# Nanobody variants against a Spirochaetia VRR-NUC domain protein

The nanobody covered a mixed surface on a VRR-NUC domain-containing protein from Spirochaetia: a helical face bearing lysine, arginine and histidine, a short strand beside it, and loops that included the target's C-terminal tail.

Target sequence: MEASFEGFTEEQKEEYKRCARLVHQAFLRAEPISGGFRLYLNAGRPSTDAPVSQVDGRTDFLLTKQDLQSFARLEMKACPFLTLTPAEKQETLILDMVESPEAQGFLQSHLKSYGYL

Starting nanobody: EVQLVESGGGLVQAGGSLRLFCAASGFTFSTHTDAWLRQAPGKRREWVADIVSERLIFYADSVKDRFTISRDNAKNTVSLQMNSLKPEDTAIYFCARQEMYRDSSGTIRAASEYYWGQGTQVTVSS

Modelled complex:
Amino acid sequence: MEASFEGFTEEQKEEYKRCARLVHQAFLRAEPISGGFRLYLNAGRPSTDAPVSQVDGRTDFLLTKQDLQSFARLEMKACPFLTLTPAEKQETLILDMVESPEAQGFLQSHLKSYGYL
Amino acid sequence: EVQLVESGGGLVQAGGSLRLFCAASGFTFSTHTDAWLRQAPGKRREWVADIVSERLIFYADSVKDRFTISRDNAKNTVSLQMNSLKPEDTAIYFCARQEMYRDSSGTIRAASEYYWGQGTQVTVSS
């Protein structure tokens, strides 16, 4: 099972890359759940020493729920064997990632390659 | 002590190339995200590029296809190859690192702190 970007417009590719970077910058930790993993993501208060926290007026460096929803939609378009469910809890965003049985092992491999596991 | 030190900056003509280096020392974790950012006089600090892994590299639109970030984990260095330089690329360039660590339960967590170098000046003349 692999991601496919064949059906993406250039605008969708640009939006995907923008959102993916914000998700990575917001990453806090991953925990296993049934059929996949839950990502915990920082939604608004980077540390005072983080690069994004040191730039005034940098709302475009903070992950919003709308950014996470856009990422999830585009990621599922690229990876139809995944189900991505965003949620919000206080100041933390959650992304539940579940893979179809046919894709078993995809999330473990890919999240490990990003350093999340 | 942990340290990031940038080098390779200088004066270059428009259309030219420079290669920046970031030497890291004193870090204890092998998994990390490295970034280049830049700040022109009177402007906000701007993200340029991130490298998380060989498969997860991001560029700002303003530098896409002109700049290449790379990393040599054995030498603990991060590089930024800058081609087709323009006067608007004039800035102080900083490297930054965020480590990933494994907590006592075995869960990988992103460190809350980024480490920064002191920067290297790049000046592109017309």

All structures and outcomes came from comparing computed complexes, and none was measured. Numbering is sequential along each chain rather than following an antibody scheme, and residues belong to the binder unless marked as the target's. Each variant was built on the best design so far, called the working design, and compared with it.

## 1. Tyr101→Ile + Glu113→Gly

Neither original CDR3 residue had a steady target contact. The predicted verdict was detrimental. The variant could not be placed reliably, and the contacts did not explain why.

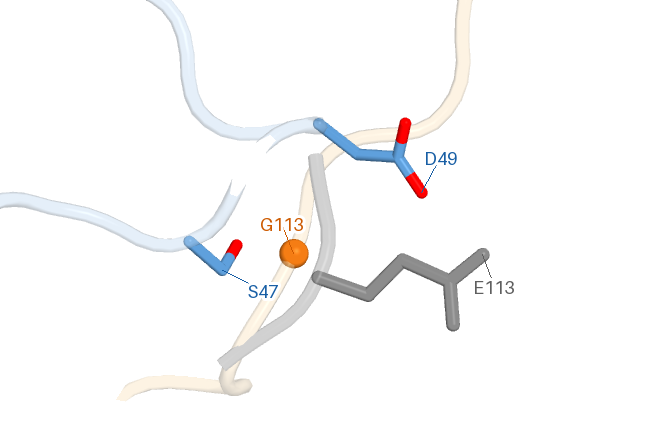
Glu113→Gly near target Ser47 and Asp49, with the old residue gray, the new one orange and the target's residues blue. Dashes in these pictures mark polar contacts in a single prediction; the discussion ignores those that don't recur across predictions.

## 2. Gln98→Arg + Met100→Phe

In CDR3, Gln98 had no lasting partner, while Met100 lay against target Phe27. The modeled complex suggested tighter binding, and this became the working design.

In a shifted pose, Arg98 hydrogen-bonded to the backbone of target His24, and Phe100 nestled against target His24, Phe27, Gly115 and Tyr116. A ring plausibly suited this aromatic patch, although neither substitution was tested alone.

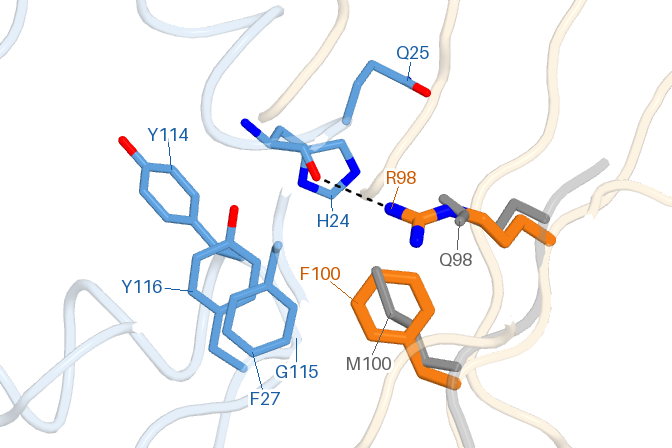
Gln98→Arg + Met100→Phe among target His24, Gln25, Phe27 and Tyr116.

## 3. Phe58→Asp + Ala110→Ile

Phe58 in CDR2 rested on target Ala20 and Arg21. Ala110 in CDR3 touched target Phe27 and shared a backbone hydrogen bond with target Leu28. The computed outcome was a greatly destabilized complex, with no dependable pose. Lost aromatic packing, crowding at the strand, or both could have been responsible.

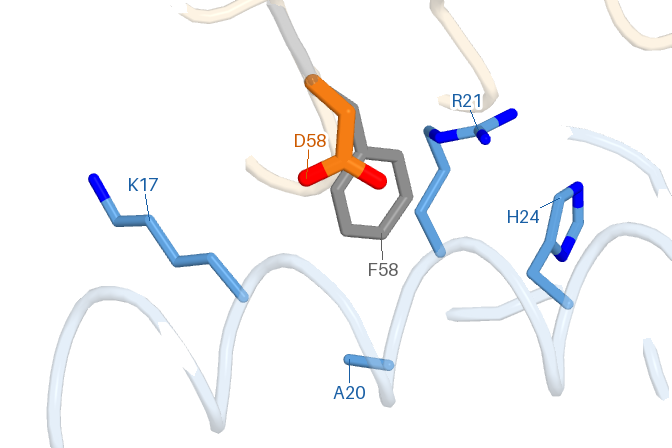
Phe58→Asp, laid onto the earlier pose, beside target Lys17, Ala20, Arg21 and His24.

## 4. Arg98→Ile + Glu113→Asn

Arg98 bonded to the backbone of target His24, and Glu113 grazed target Ser47. The pair's predicted effect was to reduce binding sharply. No reliable arrangement emerged. Isoleucine's inability to form a side-chain hydrogen bond may have contributed.

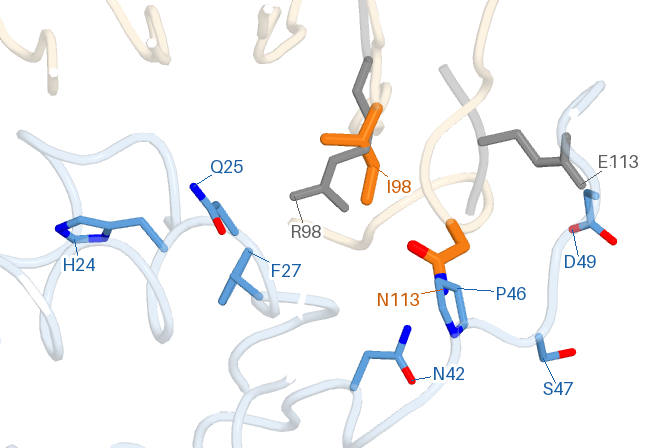
Arg98→Ile + Glu113→Asn near target His24, Gln25, Ser47 and Asp49.

## 5. Ile57→Thr

Ile57 in CDR2 had no consistent contact with the target. The expectation from modeling was stronger binding, and the substitution was carried forward.

The backbone of Thr57 hydrogen-bonded to target Lys17, while Arg98 lost its bond to target His24. Because the new bond used the main chain, threonine may have helped by adjusting the local conformation.

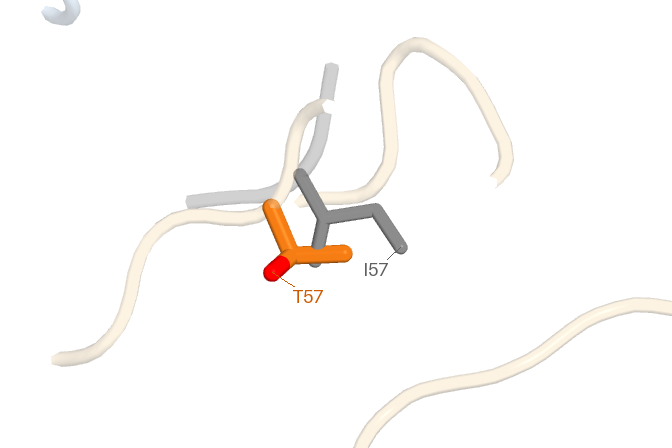
Ile57→Thr, with no target residue close enough to be drawn.

## 6. Ile108→Leu + Ser112→Gly

In CDR3, Ile108 sat against target Tyr116 and Leu117, and the backbone of Ser112 bonded to target Ser47. Binding was expected to fall.

The pose moved, leaving Leu108 only brushing the target's strand and tail, and Gly112 without a steady partner. Arg44 gained a salt bridge to target Asp60, but looser packing or a more flexible loop may have outweighed it.

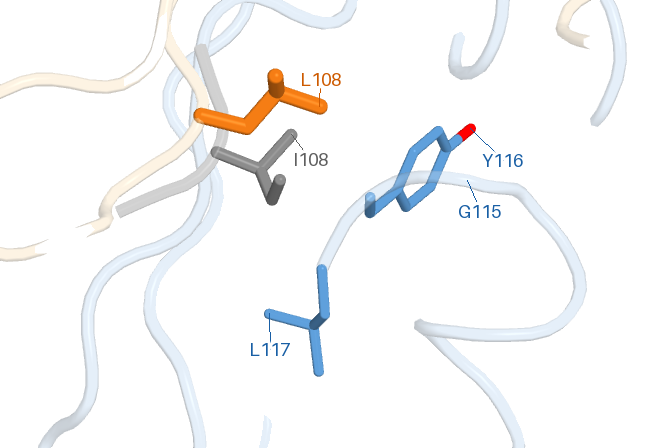
Ile108→Leu beside target Gly115, Tyr116 and Leu117.

## 7. Arg109→Phe

Arg109 in CDR3 lay against target Arg29, bringing two positive charges together. The prediction judged this substitution detrimental.

Phe109 kept the contact without the repulsion, but Arg98 and binder Tyr114 both lost hydrogen bonds to target Gln25. Those indirect losses may have cost more than removing the charge gained.

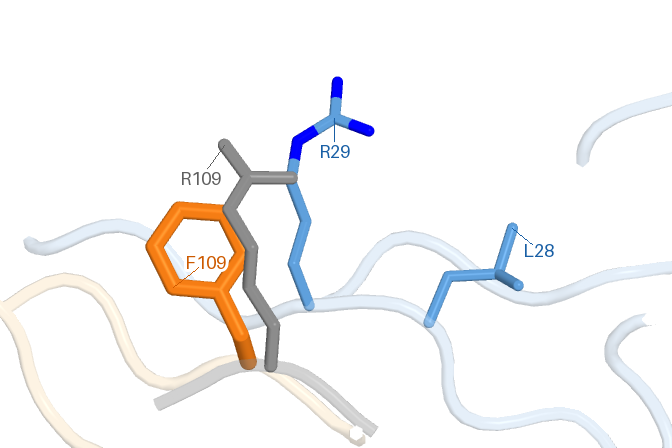
Arg109→Phe next to target Leu28 and Arg29.

## 8. Phe58→Glu + Tyr114→Val

Phe58 covered target Lys17, Ala20 and Arg21, while binder Tyr114 in CDR3 hydrogen-bonded to target Gln25. Modeling suggested much looser binding and gave no trustworthy pose. Both an aromatic face and a bonding hydroxyl were gone, and either could have mattered.

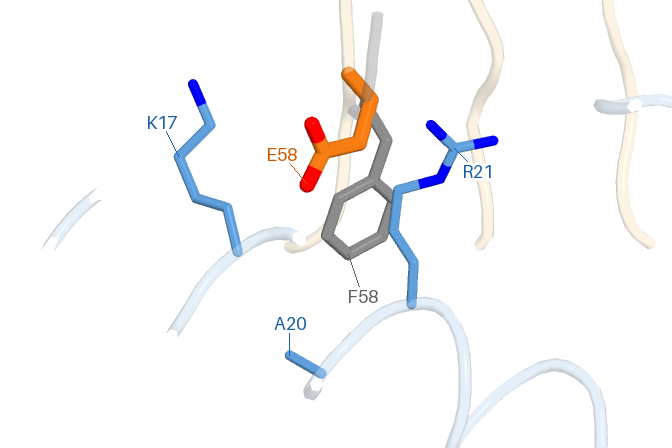
Phe58→Glu facing target Lys17, Ala20 and Arg21.

## 9. Arg102→Leu + Ile108→Leu

Arg102 in CDR3 just reached target Leu117, and Ile108 leaned on target Tyr116 and Leu117. The predicted result was a far less stable complex, whose geometry was uncertain. Both substitutions may have disturbed the hold on the target's tail.

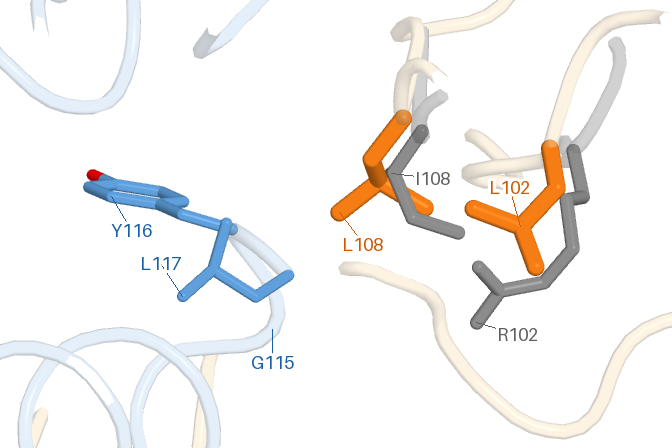
Arg102→Leu + Ile108→Leu by target Gly115, Tyr116 and Leu117.

## 10. Arg109→Trp + Tyr114→Leu

Arg109 contacted target Arg29, and binder Tyr114 bonded to target Gln25. What this variant did to predicted binding was reduce it.

Trp109 stayed on target Arg29 in an altered pose, but Leu114 made no steady contact and Arg98 lost its bond to the backbone of target Gln25. As in variant 7, new contacts elsewhere apparently did not compensate.

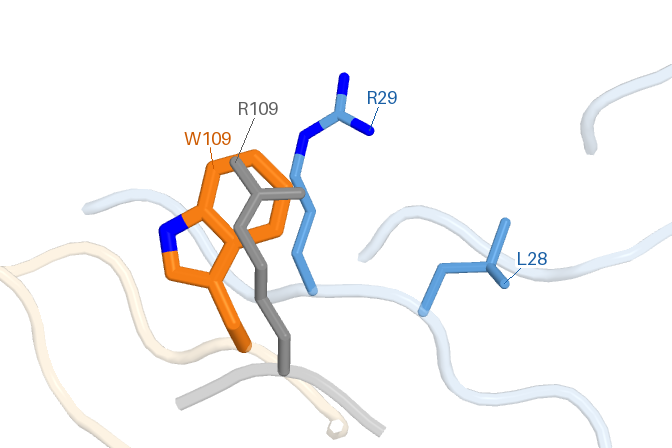
Arg109→Trp alongside target Leu28 and Arg29.

## 11. Val52→Thr

Val52 in CDR2 touched the target's His24 and Tyr114. The computed estimate was that binding stayed about the same, so the working design kept valine.

The similarly sized threonine still met target His24. Elsewhere, added packing may have offset lost polar contacts, including the salt bridge from Asp50 to target Arg21.

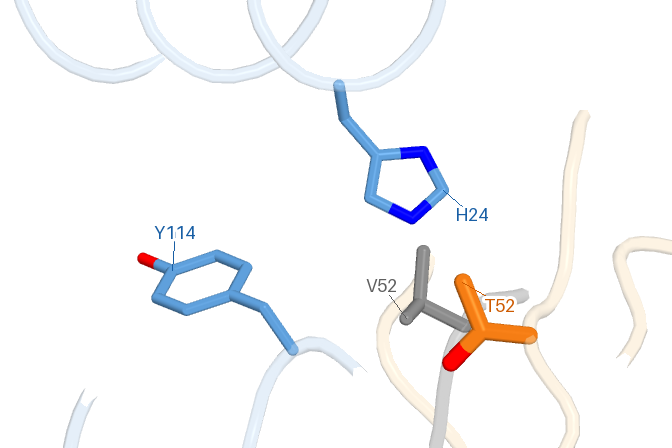
Val52→Thr with the target's His24 and Tyr114.

## 12. Ile108→Val + Tyr114→Arg

Ile108 rested on the target's tail, and binder Tyr114 bonded to target Gln25. The model expected binding to rise, and both substitutions entered the working design.

Val108 preserved the packing against target Tyr116 and Leu117, whereas Arg114 only skimmed target Gln25 and Phe61. Arg102 gained a hydrogen bond to the backbone of target Leu117, and Leu56 and Phe58 replaced Thr33 and Phe100 as partners of target His24. The benefit may have come from this resettling and could not be assigned to either substitution.

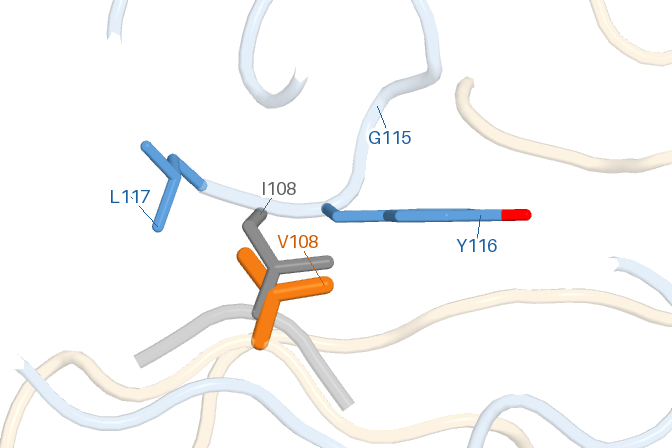
Ile108→Val against target Gly115, Tyr116 and Leu117.

## 13. Phe58→Glu

Phe58 now spanned target Ala20, Arg21 and His24. The computed verdict was strongly detrimental, with no convincing placement of the binder. Despite its positive charges, this helix seemed to favor a broad nonpolar partner here over a carboxylate.

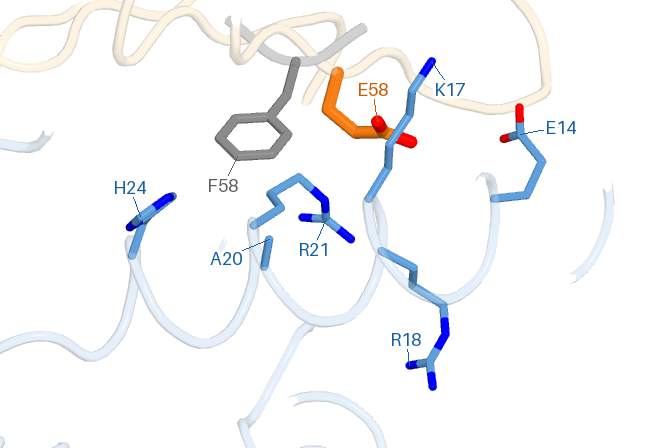
Phe58→Glu near target Lys17, Ala20, Arg21 and His24.

## 14. Phe58→Asp

Aspartate replaced the same ring on the same helical patch. The model pointed to far looser binding and left the pose unresolved. The shorter acid probably could not cover the helix either, suggesting that this substitution alone could have accounted for variant 3.

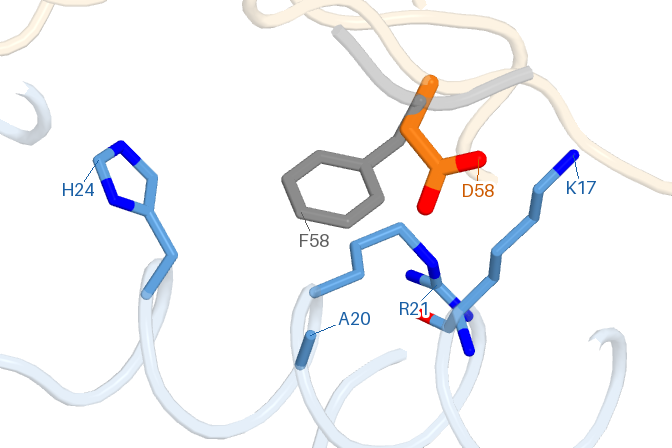
Phe58→Asp opposite target Lys17, Ala20, Arg21 and His24.

## 15. Ala110→Pro

Ala110 fitted against target Phe27 and Leu28 and paired with the latter's backbone. The modeled outcome was severe destabilization, without a reliable pose. Proline lacks an amide hydrogen and restricts the main chain, so it probably disrupted that pairing.

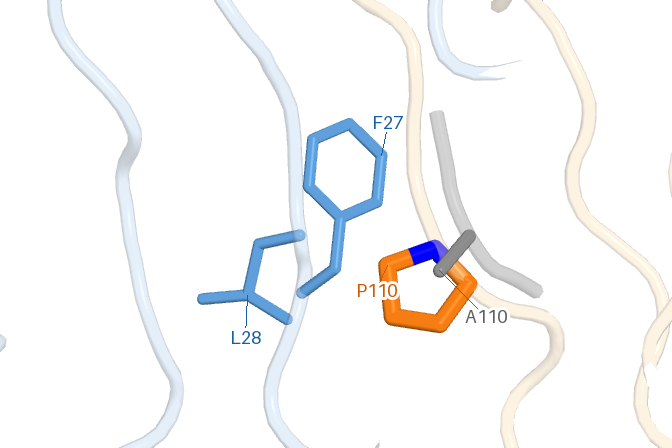
Ala110→Pro, laid onto the earlier pose, beside target Phe27 and Leu28.

## 16. Phe100→Asn + Arg102→Phe

Phe100 contacted target Phe27 and Tyr116, and Arg102 bonded to the backbone of target Leu117. The effect on predicted binding was a large reduction.

Asn100 hydrogen-bonded to the backbone of target Gly115, and Phe102 found no stable partner. The new bond was probably a poor exchange for aromatic packing and the arginine's hold on the tail.

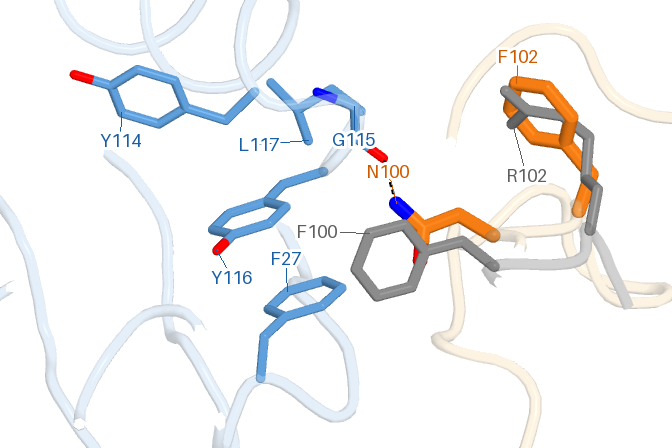
Phe100→Asn + Arg102→Phe among target Phe27, Gly115, Tyr116 and Leu117.

## The final design and what the target favors

Variant 12 was the best overall, carrying Ile57→Thr + Gln98→Arg + Met100→Phe + Ile108→Val + Tyr114→Arg. It was predicted to bind far better than the start, with a confidently modeled interface.

Final nanobody: EVQLVESGGGLVQAGGSLRLFCAASGFTFSTHTDAWLRQAPGKRREWVADIVSERLTFYADSVKDRFTISRDNAKNTVSLQMNSLKPEDTAIYFCARREFYRDSSGTVRAASERYWGQGTQVTVSS

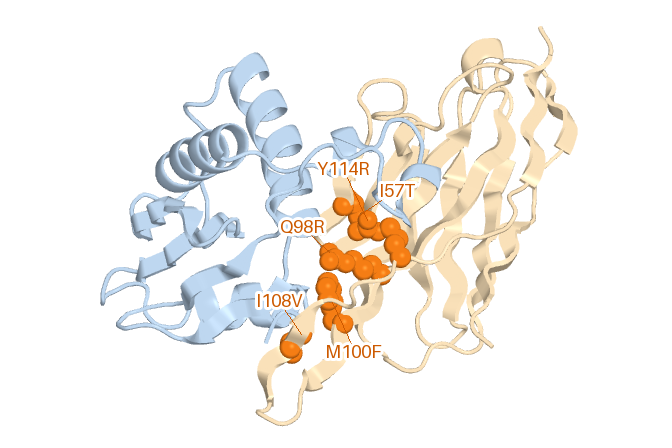
The final complex, with the target pale blue, the binder pale orange and side chains that differ from the start as orange spheres.

On the target's helix, the predictions favored aromatic Phe58, with threonine preferred to isoleucine at binder position 57. At the target's strand they favored small Ala110, whose backbone could pair with target Leu28. Around target Phe27 and the tail, the preferred combination was aromatic Phe100, hydrogen-bonding Arg102 and β-branched Val108, though these, like Arg98 and Arg114, were varied only in pairs. Asp50 engaged target Arg21 and Gln25 but was never varied.

The predictions argued most clearly against acids at binder position 58 and proline at 110. They also disfavored aromatics at 109, despite the like charges there, and, on paired evidence only, leucine at 108 and aliphatic residues at 114.